# Shaping a minibinder for a sigma-70 factor

An arginine stands out from one helix of our target, a positive charge beside a patch of leucines and valines. The protein is a sigma-70 family RNA polymerase sigma factor from Rhodobacterales, possibly just one domain of it.

Target: MPSRDTLGQEADAMKRYAITLTRNMDDADDLVQDCMERALRKWTLRKAGVPLRGWLFTMMRNLHVDRWRRQKRQTATQGDPESTAPVLPPNQDDHVELNKLLAHVMALPDDQRIALILVSVEGFTYGETAKTLGVPEGTVLSRVSRARAALRAATGDAAPKLRSVK

Starting minibinder, 69 residues: MTRRERRELRRRARRARREAERRFERLRRGELSEEESDRALYLYFELLIYGGNPDDESLRRFVRLVEED

Computed backbone of the complex, before any changes:
């Protein structure tokens, strides 16, 4: 059984990743809670040598996909349920600038945003990210490269900034 | 903590948040190295997990992260 300190140390990372997946603060909290409960139940199934954070993130993504599919089935006539941008008041406790920055990241295509956050924020290698997402390393590389380019201002007169990423 | 110390912490926190925002703007303009860009994103996400009303301990930790850079 994992110690409370061990899982507690991962709570911040789990919340960051849950926000990345759900694009909604309340849904992110629910997802973290569900993932913590499942991790406790399945702890003895975790293979030796599997990093804890990667294992938790794989579990969290699977839970997220399952929840999305269930919601889609329940609302088929209305189309997909949609998580909106984070619900932070624009002018309370200096949240205005936080909301602007979040909007840029959350506007990225999902696959690009998720790969970027795993590599750039959570410090995963491309290999660890590939295993967590179930895609080839080359796919991770291209997603991260496109995400970084997309976060830059879109346009127009900028000299080409991208080079081959090795 | 005294009222003066809390006021000073809040002033430092506002400065730290503006610095994190400024780094993200530089990231968007292509002015940061890859390592600097990753750091800017990390600092931004540290703010998100507190929901915008961090307790004094969390706020002090965030201020330290920014100021020690």
């Amino acid at each position: 059984m994992p110690s409370r300190d061990t899982l507690g140390q991962e709570a911040d990372a789990m919340k960051r990743y849950a926000i990345t997946l759900t694009r909604n603060m309340d849904d992110a909290d629910d997802l973290v809670q569900d993932c913590m409960e499942r991790a406790l139940r399945k702890w003895t199934l975790r293979k030796a040598g599997v990093p804890l954070r990667g294992w938790l993130f794989t579990m969290m993504r699977n839970l997220h996909v399952d929840r999305w599919r269930r919601q889609k089935r329940q609302t088929a006539t209305q189309g997909d349920p949609e998580s909106t941008a984070p619900v932070l008041p624009p002018n309370q406790d200096d949240h205005v600038e936080l909301n602007k920055l979040l909007a840029h990241v959350m506007a990225l295509p999902d696959d690009q945003r998720i790969a970027l956050i795993l590599v750039s924020v959570e410090g995963f290698t491309y290999g660890e990210t590939a295993k967590t997402l179930g895609v080839p390393e080359g796919t991770v590389l291209s997603r991260v490269s496109r995400a970084r380019a997309a976060l830059r201002a879109a346009t127009g007169d900028a000299a080409p900034k991208l080079r081959s990423v090795k | 903590m005294t009222r003066r110390e809390r006021r000073e912490l809040r002033r430092r926190a506002r400065r730290a948040r503006r610095e994190a925002e400024r780094r993200f703007e530089r990231l968007r303009r292509g002015e940061l190295s890859e390592e600097e860009s990753d750091r800017a994103l990390y600092l931004y996400f540290e703010l998100l997990i507190y929901g915008g009303n961090p307790d004094d301990e969390s706020l002090r930790r965030f201020v330290r992260l920014v100021e020690e850079d």

That arginine is the target's R148, and the binder approaches the site with its first and second helices. Every structure and every shift in binding here comes from computation, not measurement. Each design alters the current lead, meaning the best binder so far.

## 1. L41E and L47F

Problem: Would L41E with L47F hurt the binder's grip?

Solution: Yes, predicted binding weakens sharply. Binder L41 rests against target L116 and V121, while L47 only grazes target L98. The variant cannot be placed reliably. Burying a charge at 41 is a plausible cause, though the changes come together.

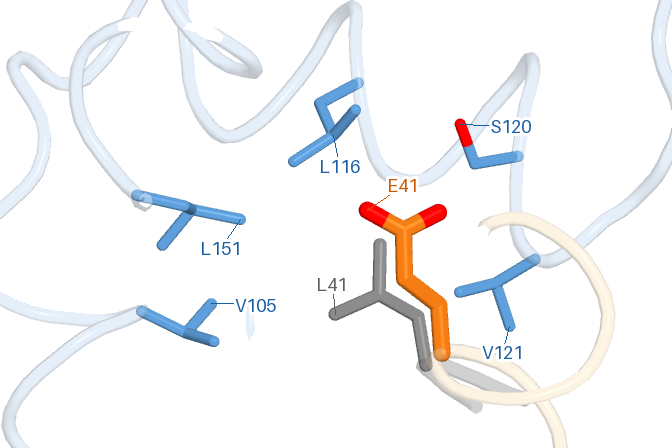
L41E overlaid on the earlier pose near target L116 and V121, with the old side chain gray, the new orange and target residues blue. These views use one predicted model apiece and draw its polar contacts as dashes; a bond that most other predictions lack is treated as absent in the text.

## 2. L27Y and I49L

Problem: Do L27Y and I49L help or harm binding?

Solution: They harm it greatly, by prediction. Binder L27 touches target L151, and I49 lies along target D12 and R16. Tyrosine adds bulk and leucine moves a branch, but without a dependable model we cannot blame either.

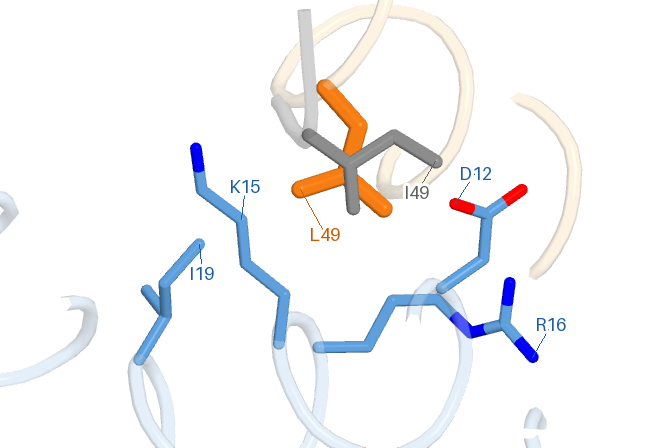
I49L overlaid on the earlier pose near target D12 and R16.

## 3. R28Y

Problem: Does R28Y leave binding intact?

Solution: No, computed binding is badly impaired. Binder R28 leans on target H104, hydrogen-bonds to the backbone of target L151, and shares a backbone bond with target A153. Tyrosine yields no trustworthy complex, perhaps because its rigid ring fits poorly here.

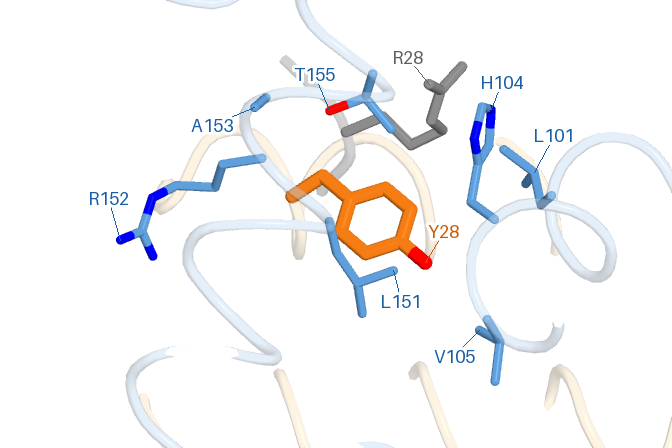
R28Y beside target H104, L151 and A153.

## 4. R28E and D38H

Problem: Is the design with R28E and D38H stronger or weaker than the current lead?

Solution: Much weaker, in the prediction. Besides replacing R28, it removes binder D38, which hydrogen-bonds to target S120 and forms a salt bridge with R148. Histidine cannot supply that negative charge, but the placement is uncertain and either change could be responsible.

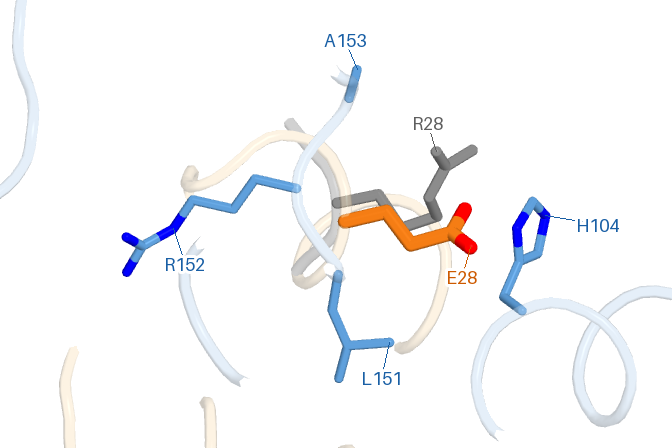
R28E overlaid on the earlier pose near target H104 and L151.

## 5. Y44F and L47F

Problem: Before we order Y44F with L47F, does the pair hurt binding?

Solution: No, it is expected to help, and this becomes the current lead. Binder F44 gives up tyrosine's hydrogen bonds to the target backbone but stays against target L98, L101 and L102. F47 meets L98 more fully than leucine did. Nonpolar rings may suit these leucines, though the credit cannot be divided.

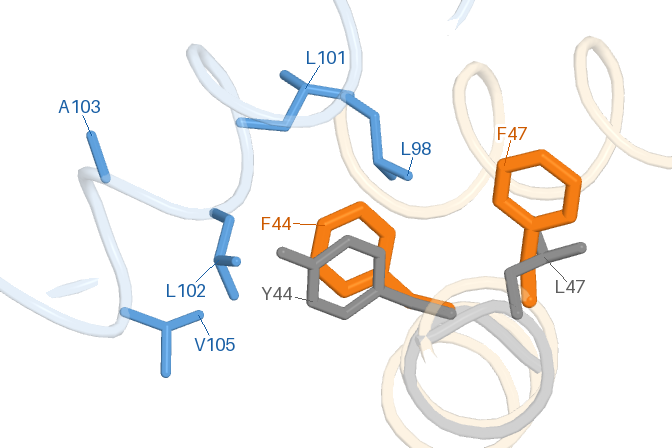
Y44F and L47F beside target L98, L101 and L102.

## 6. L41Y

Problem: Does L41Y reduce affinity?

Solution: Yes, predicted affinity falls steeply. In the current lead, binder L41 nestles against target L116 and L151. No convincing arrangement emerges with tyrosine, which may be too large or too polar for this spot.

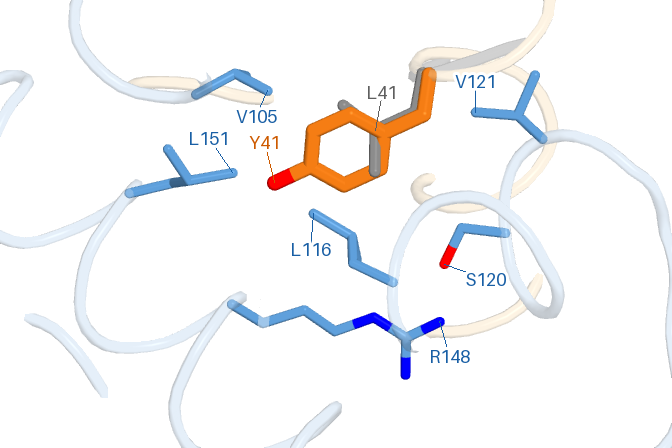
L41Y near target L116, V121 and L151.

## 7. R28L

Problem: Would R28L loosen the binder's hold?

Solution: No, the modelled hold improves, and we carry R28L forward. Binder L28 loses arginine's bonds to target L151 and A153, but touches target H104, L151 and T155, and bonds to T155 through its backbone. Elsewhere, binder F45 reaches target L102 and I49 gains a backbone bond to target K15, while L41 leaves L151. A compact nonpolar side chain apparently fits where tyrosine does not.

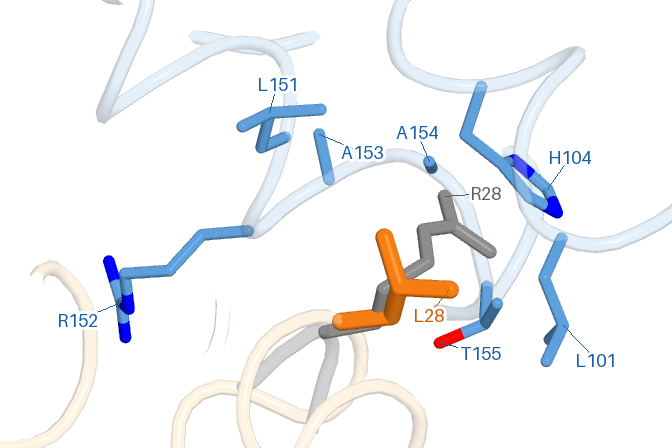
R28L among target H104, L151 and T155.

## 8. L41K

Problem: Does L41K help or harm?

Solution: It does great harm to predicted binding. Binder L41 sits against target L116, and lysine leaves the binder without a credible placement. Glutamate, tyrosine and lysine all bring polar groups, suggesting that this position needs a plain hydrocarbon.

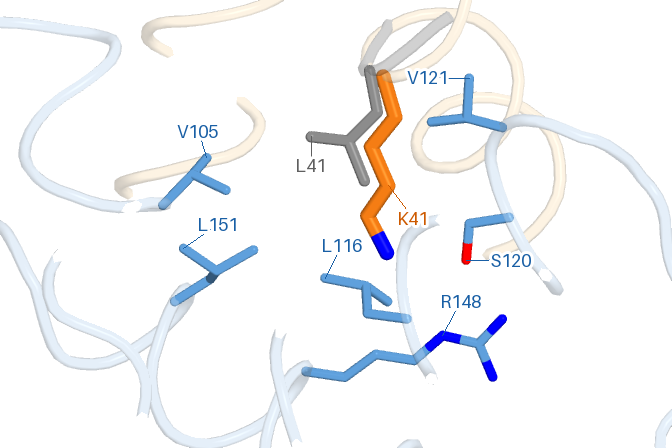
L41K overlaid on the earlier pose near target L116 and V121.

## 9. F45L and E46Q

Problem: Do F45L and E46Q leave binding intact?

Solution: Yes, computed binding even improves, and both join the current lead. Binder L45 keeps target R16 and V121 but releases L102 and I117. Q46 trades a salt bridge with target R16 for a hydrogen bond, and no longer holds a negative charge near target D12. Binder Y50 now bonds to D12, and I49 reaches target M25 while losing its bond to K15. Relieved repulsion may contribute, but neither change is tested alone.

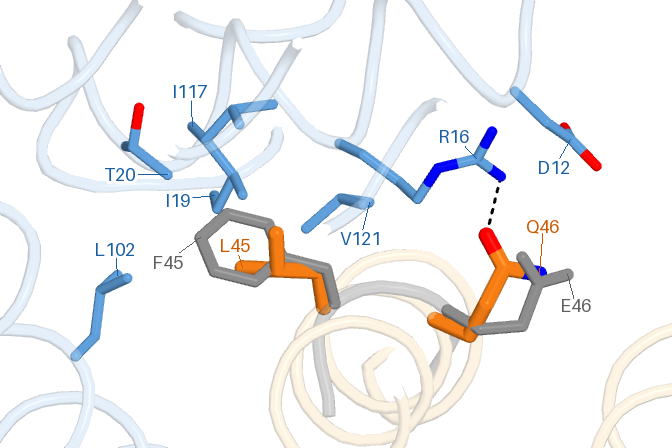
F45L and E46Q near target D12, R16 and V121.

## 10. F24Y

Problem: Is the F24Y design stronger or weaker than the current lead?

Solution: Far weaker, as modelled. Binder F24 lies against target L101 and V105, and with tyrosine no reliable complex appears. The only addition is a hydroxyl, which probably finds no room or bonding partner among those nonpolar groups.

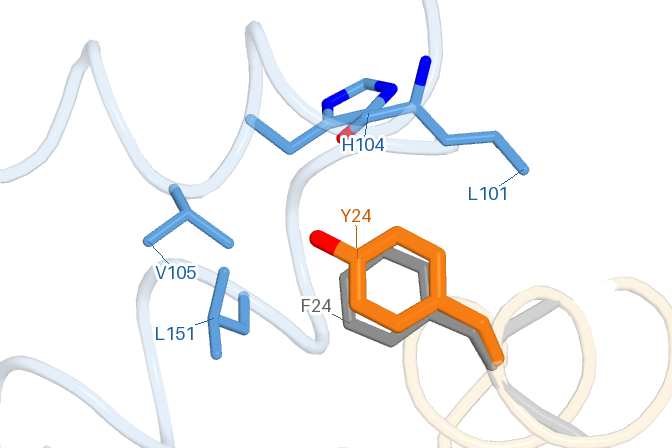
F24Y overlaid on the earlier pose near target L101 and V105.

## 11. R17H and F44W

Problem: Before we order R17H with F44W, would binding suffer?

Solution: Yes, it is predicted to suffer severely. Binder R17 has no lasting target contact, whereas F44 presses on target L101 and L102. The variant's position is uncertain. Tryptophan's bulk is the likelier culprit, though R17H is not excluded.

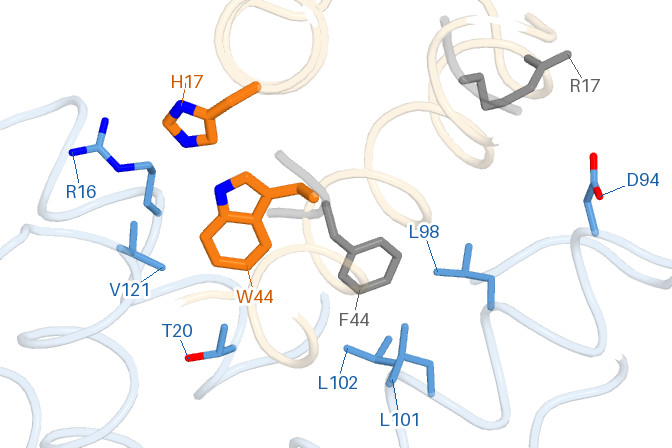
F44W and R17H, with target L98, L101 and L102.

## 12. E34W

Problem: Does E34W lower affinity?

Solution: Yes, computed affinity drops a long way. Binder E34 lies alongside target R148 in a salt bridge. Tryptophan can stack on arginine in principle, but no dependable complex results here, suggesting that the charge pairing matters.

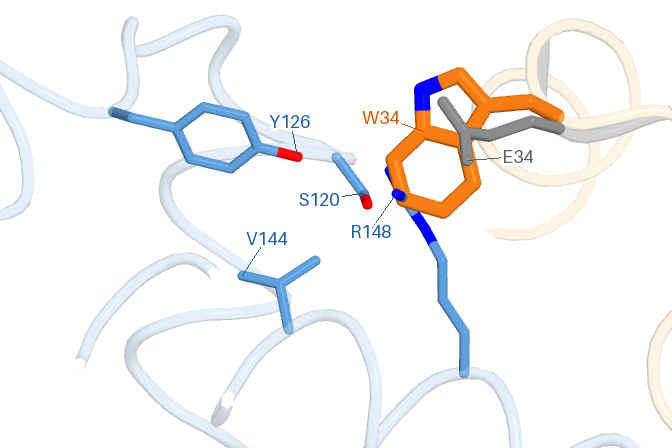
E34W overlaid on the earlier pose near target R148.

## 13. D38A and F44Y

Problem: Would D38A with F44Y weaken the grip?

Solution: Yes, greatly, and the predicted binding pose is different. Binder residue 38 abandons target S120 and R148 for H95. Residue 44 leaves target L101 and L102 for R16 and V121, bonding to the R16 backbone. Since the starting design accommodates Y44 in the original pose, losing the aspartate may matter more, but that is an inference.

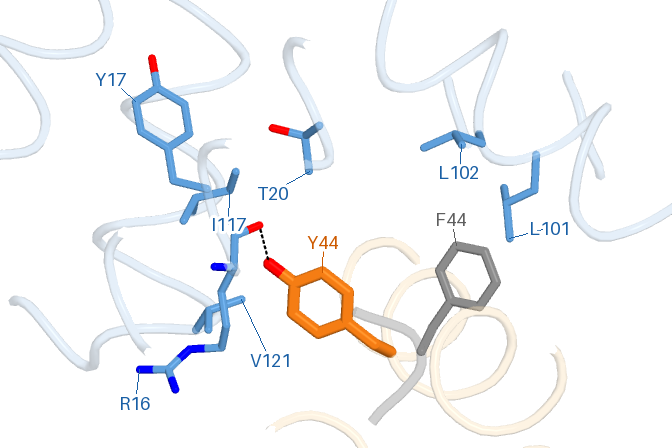
F44Y with target R16, L101, L102 and V121.

## 14. F47G

Problem: Is F47G a help or a harm?

Solution: A help, by prediction, so it enters the current lead. Binder residue 47 loses its contact with target L98, while I49 gains one with target I19. Glycine usually destabilizes helices, and the contacts do not fully explain the gain. Removing the ring may let the helix settle closer.

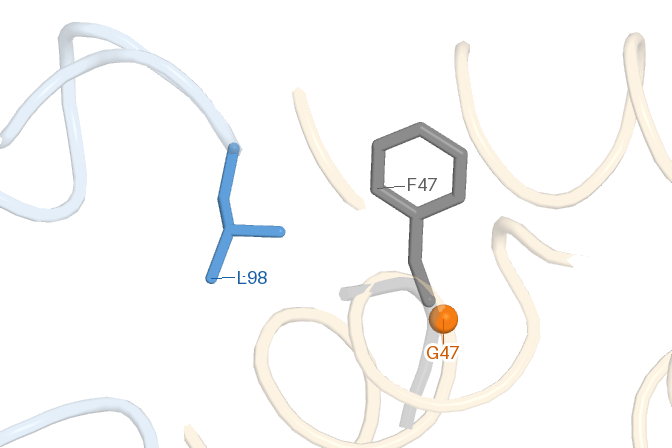
F47G beside target L98.

## 15. Q46Y and I49L

Problem: Does binding survive Q46Y and I49L intact?

Solution: No, modelled binding is heavily impaired. Binder Q46 hydrogen-bonds to target R16, and I49 fits among target D12, K15, R16, I19 and M25. The variant has no reliable placement. Both designs containing I49L fare poorly, but each carries another change.

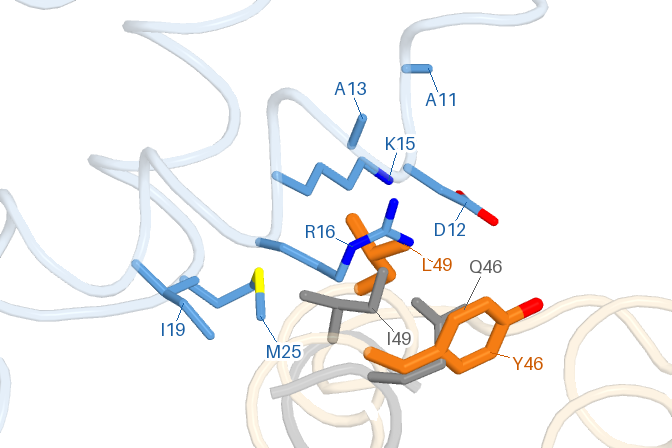
I49L and Q46Y overlaid on the earlier pose near target D12, R16 and I19.

## 16. L45F and Q46F

Problem: Do L45F and Q46F make a stronger or weaker binder than the current lead?

Solution: A much weaker one is predicted. Binder F45 keeps target V121 but exchanges R16 and I19 for T20, L102, V105 and I117. F46 loses the hydrogen bond to target R16 and merely brushes it. The pose shifts, pulling binder E21, F44 and L48 off target N99. Earlier leads tolerate F45, so the ring at 46 is suspect, though unproven.

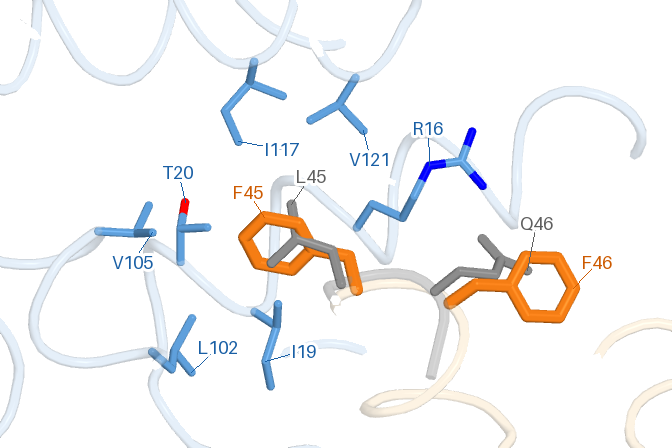
L45F and Q46F near target R16, L102 and V121.

## What this target wants

The best design is number 14, which differs from the start by R28L, Y44F, F45L, E46Q and L47G. Its predicted binding is far better, and its interface is modelled with confidence.

Final binder: MTRRERRELRRRARRARREAERRFERLLRGELSEEESDRALYLFLQGLIYGGNPDDESLRRFVRLVEED

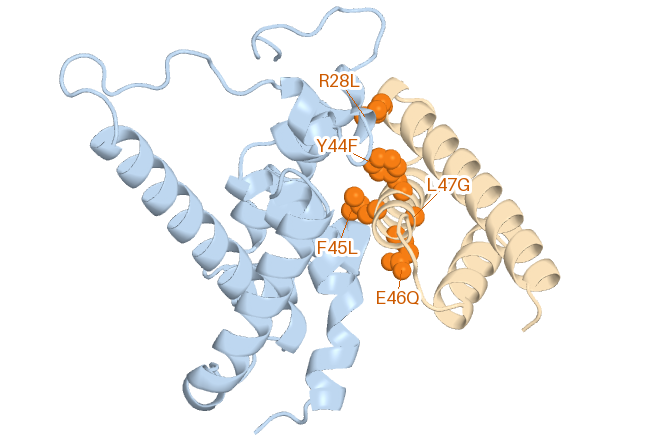
The final complex, with the target pale blue, the binder pale orange and side chains that differ from the start as orange spheres.

The predictions favor a nonpolar center of modest size. Binder F24 and F44 cover the target's L101, V105 and L102. Binder L27 and L28 meet target L151, while L41 meets L116 and V121. Binder L45, L48 and I49 gather around target I19. Position 47 does better with glycine than phenylalanine.

Around that center, they favor matched polar partners: acidic binder E34 and D38 for target R148, neutral Q46 for target R16, and Y50 for target D12. They argue against charge or tyrosine at binder position 41, tyrosine at 24 or 28, and tryptophan at 34. Less certainly, because these come only in pairs, avoid losing D38, tyrosine at 27, tryptophan at 44, rings at 46 and leucine at 49.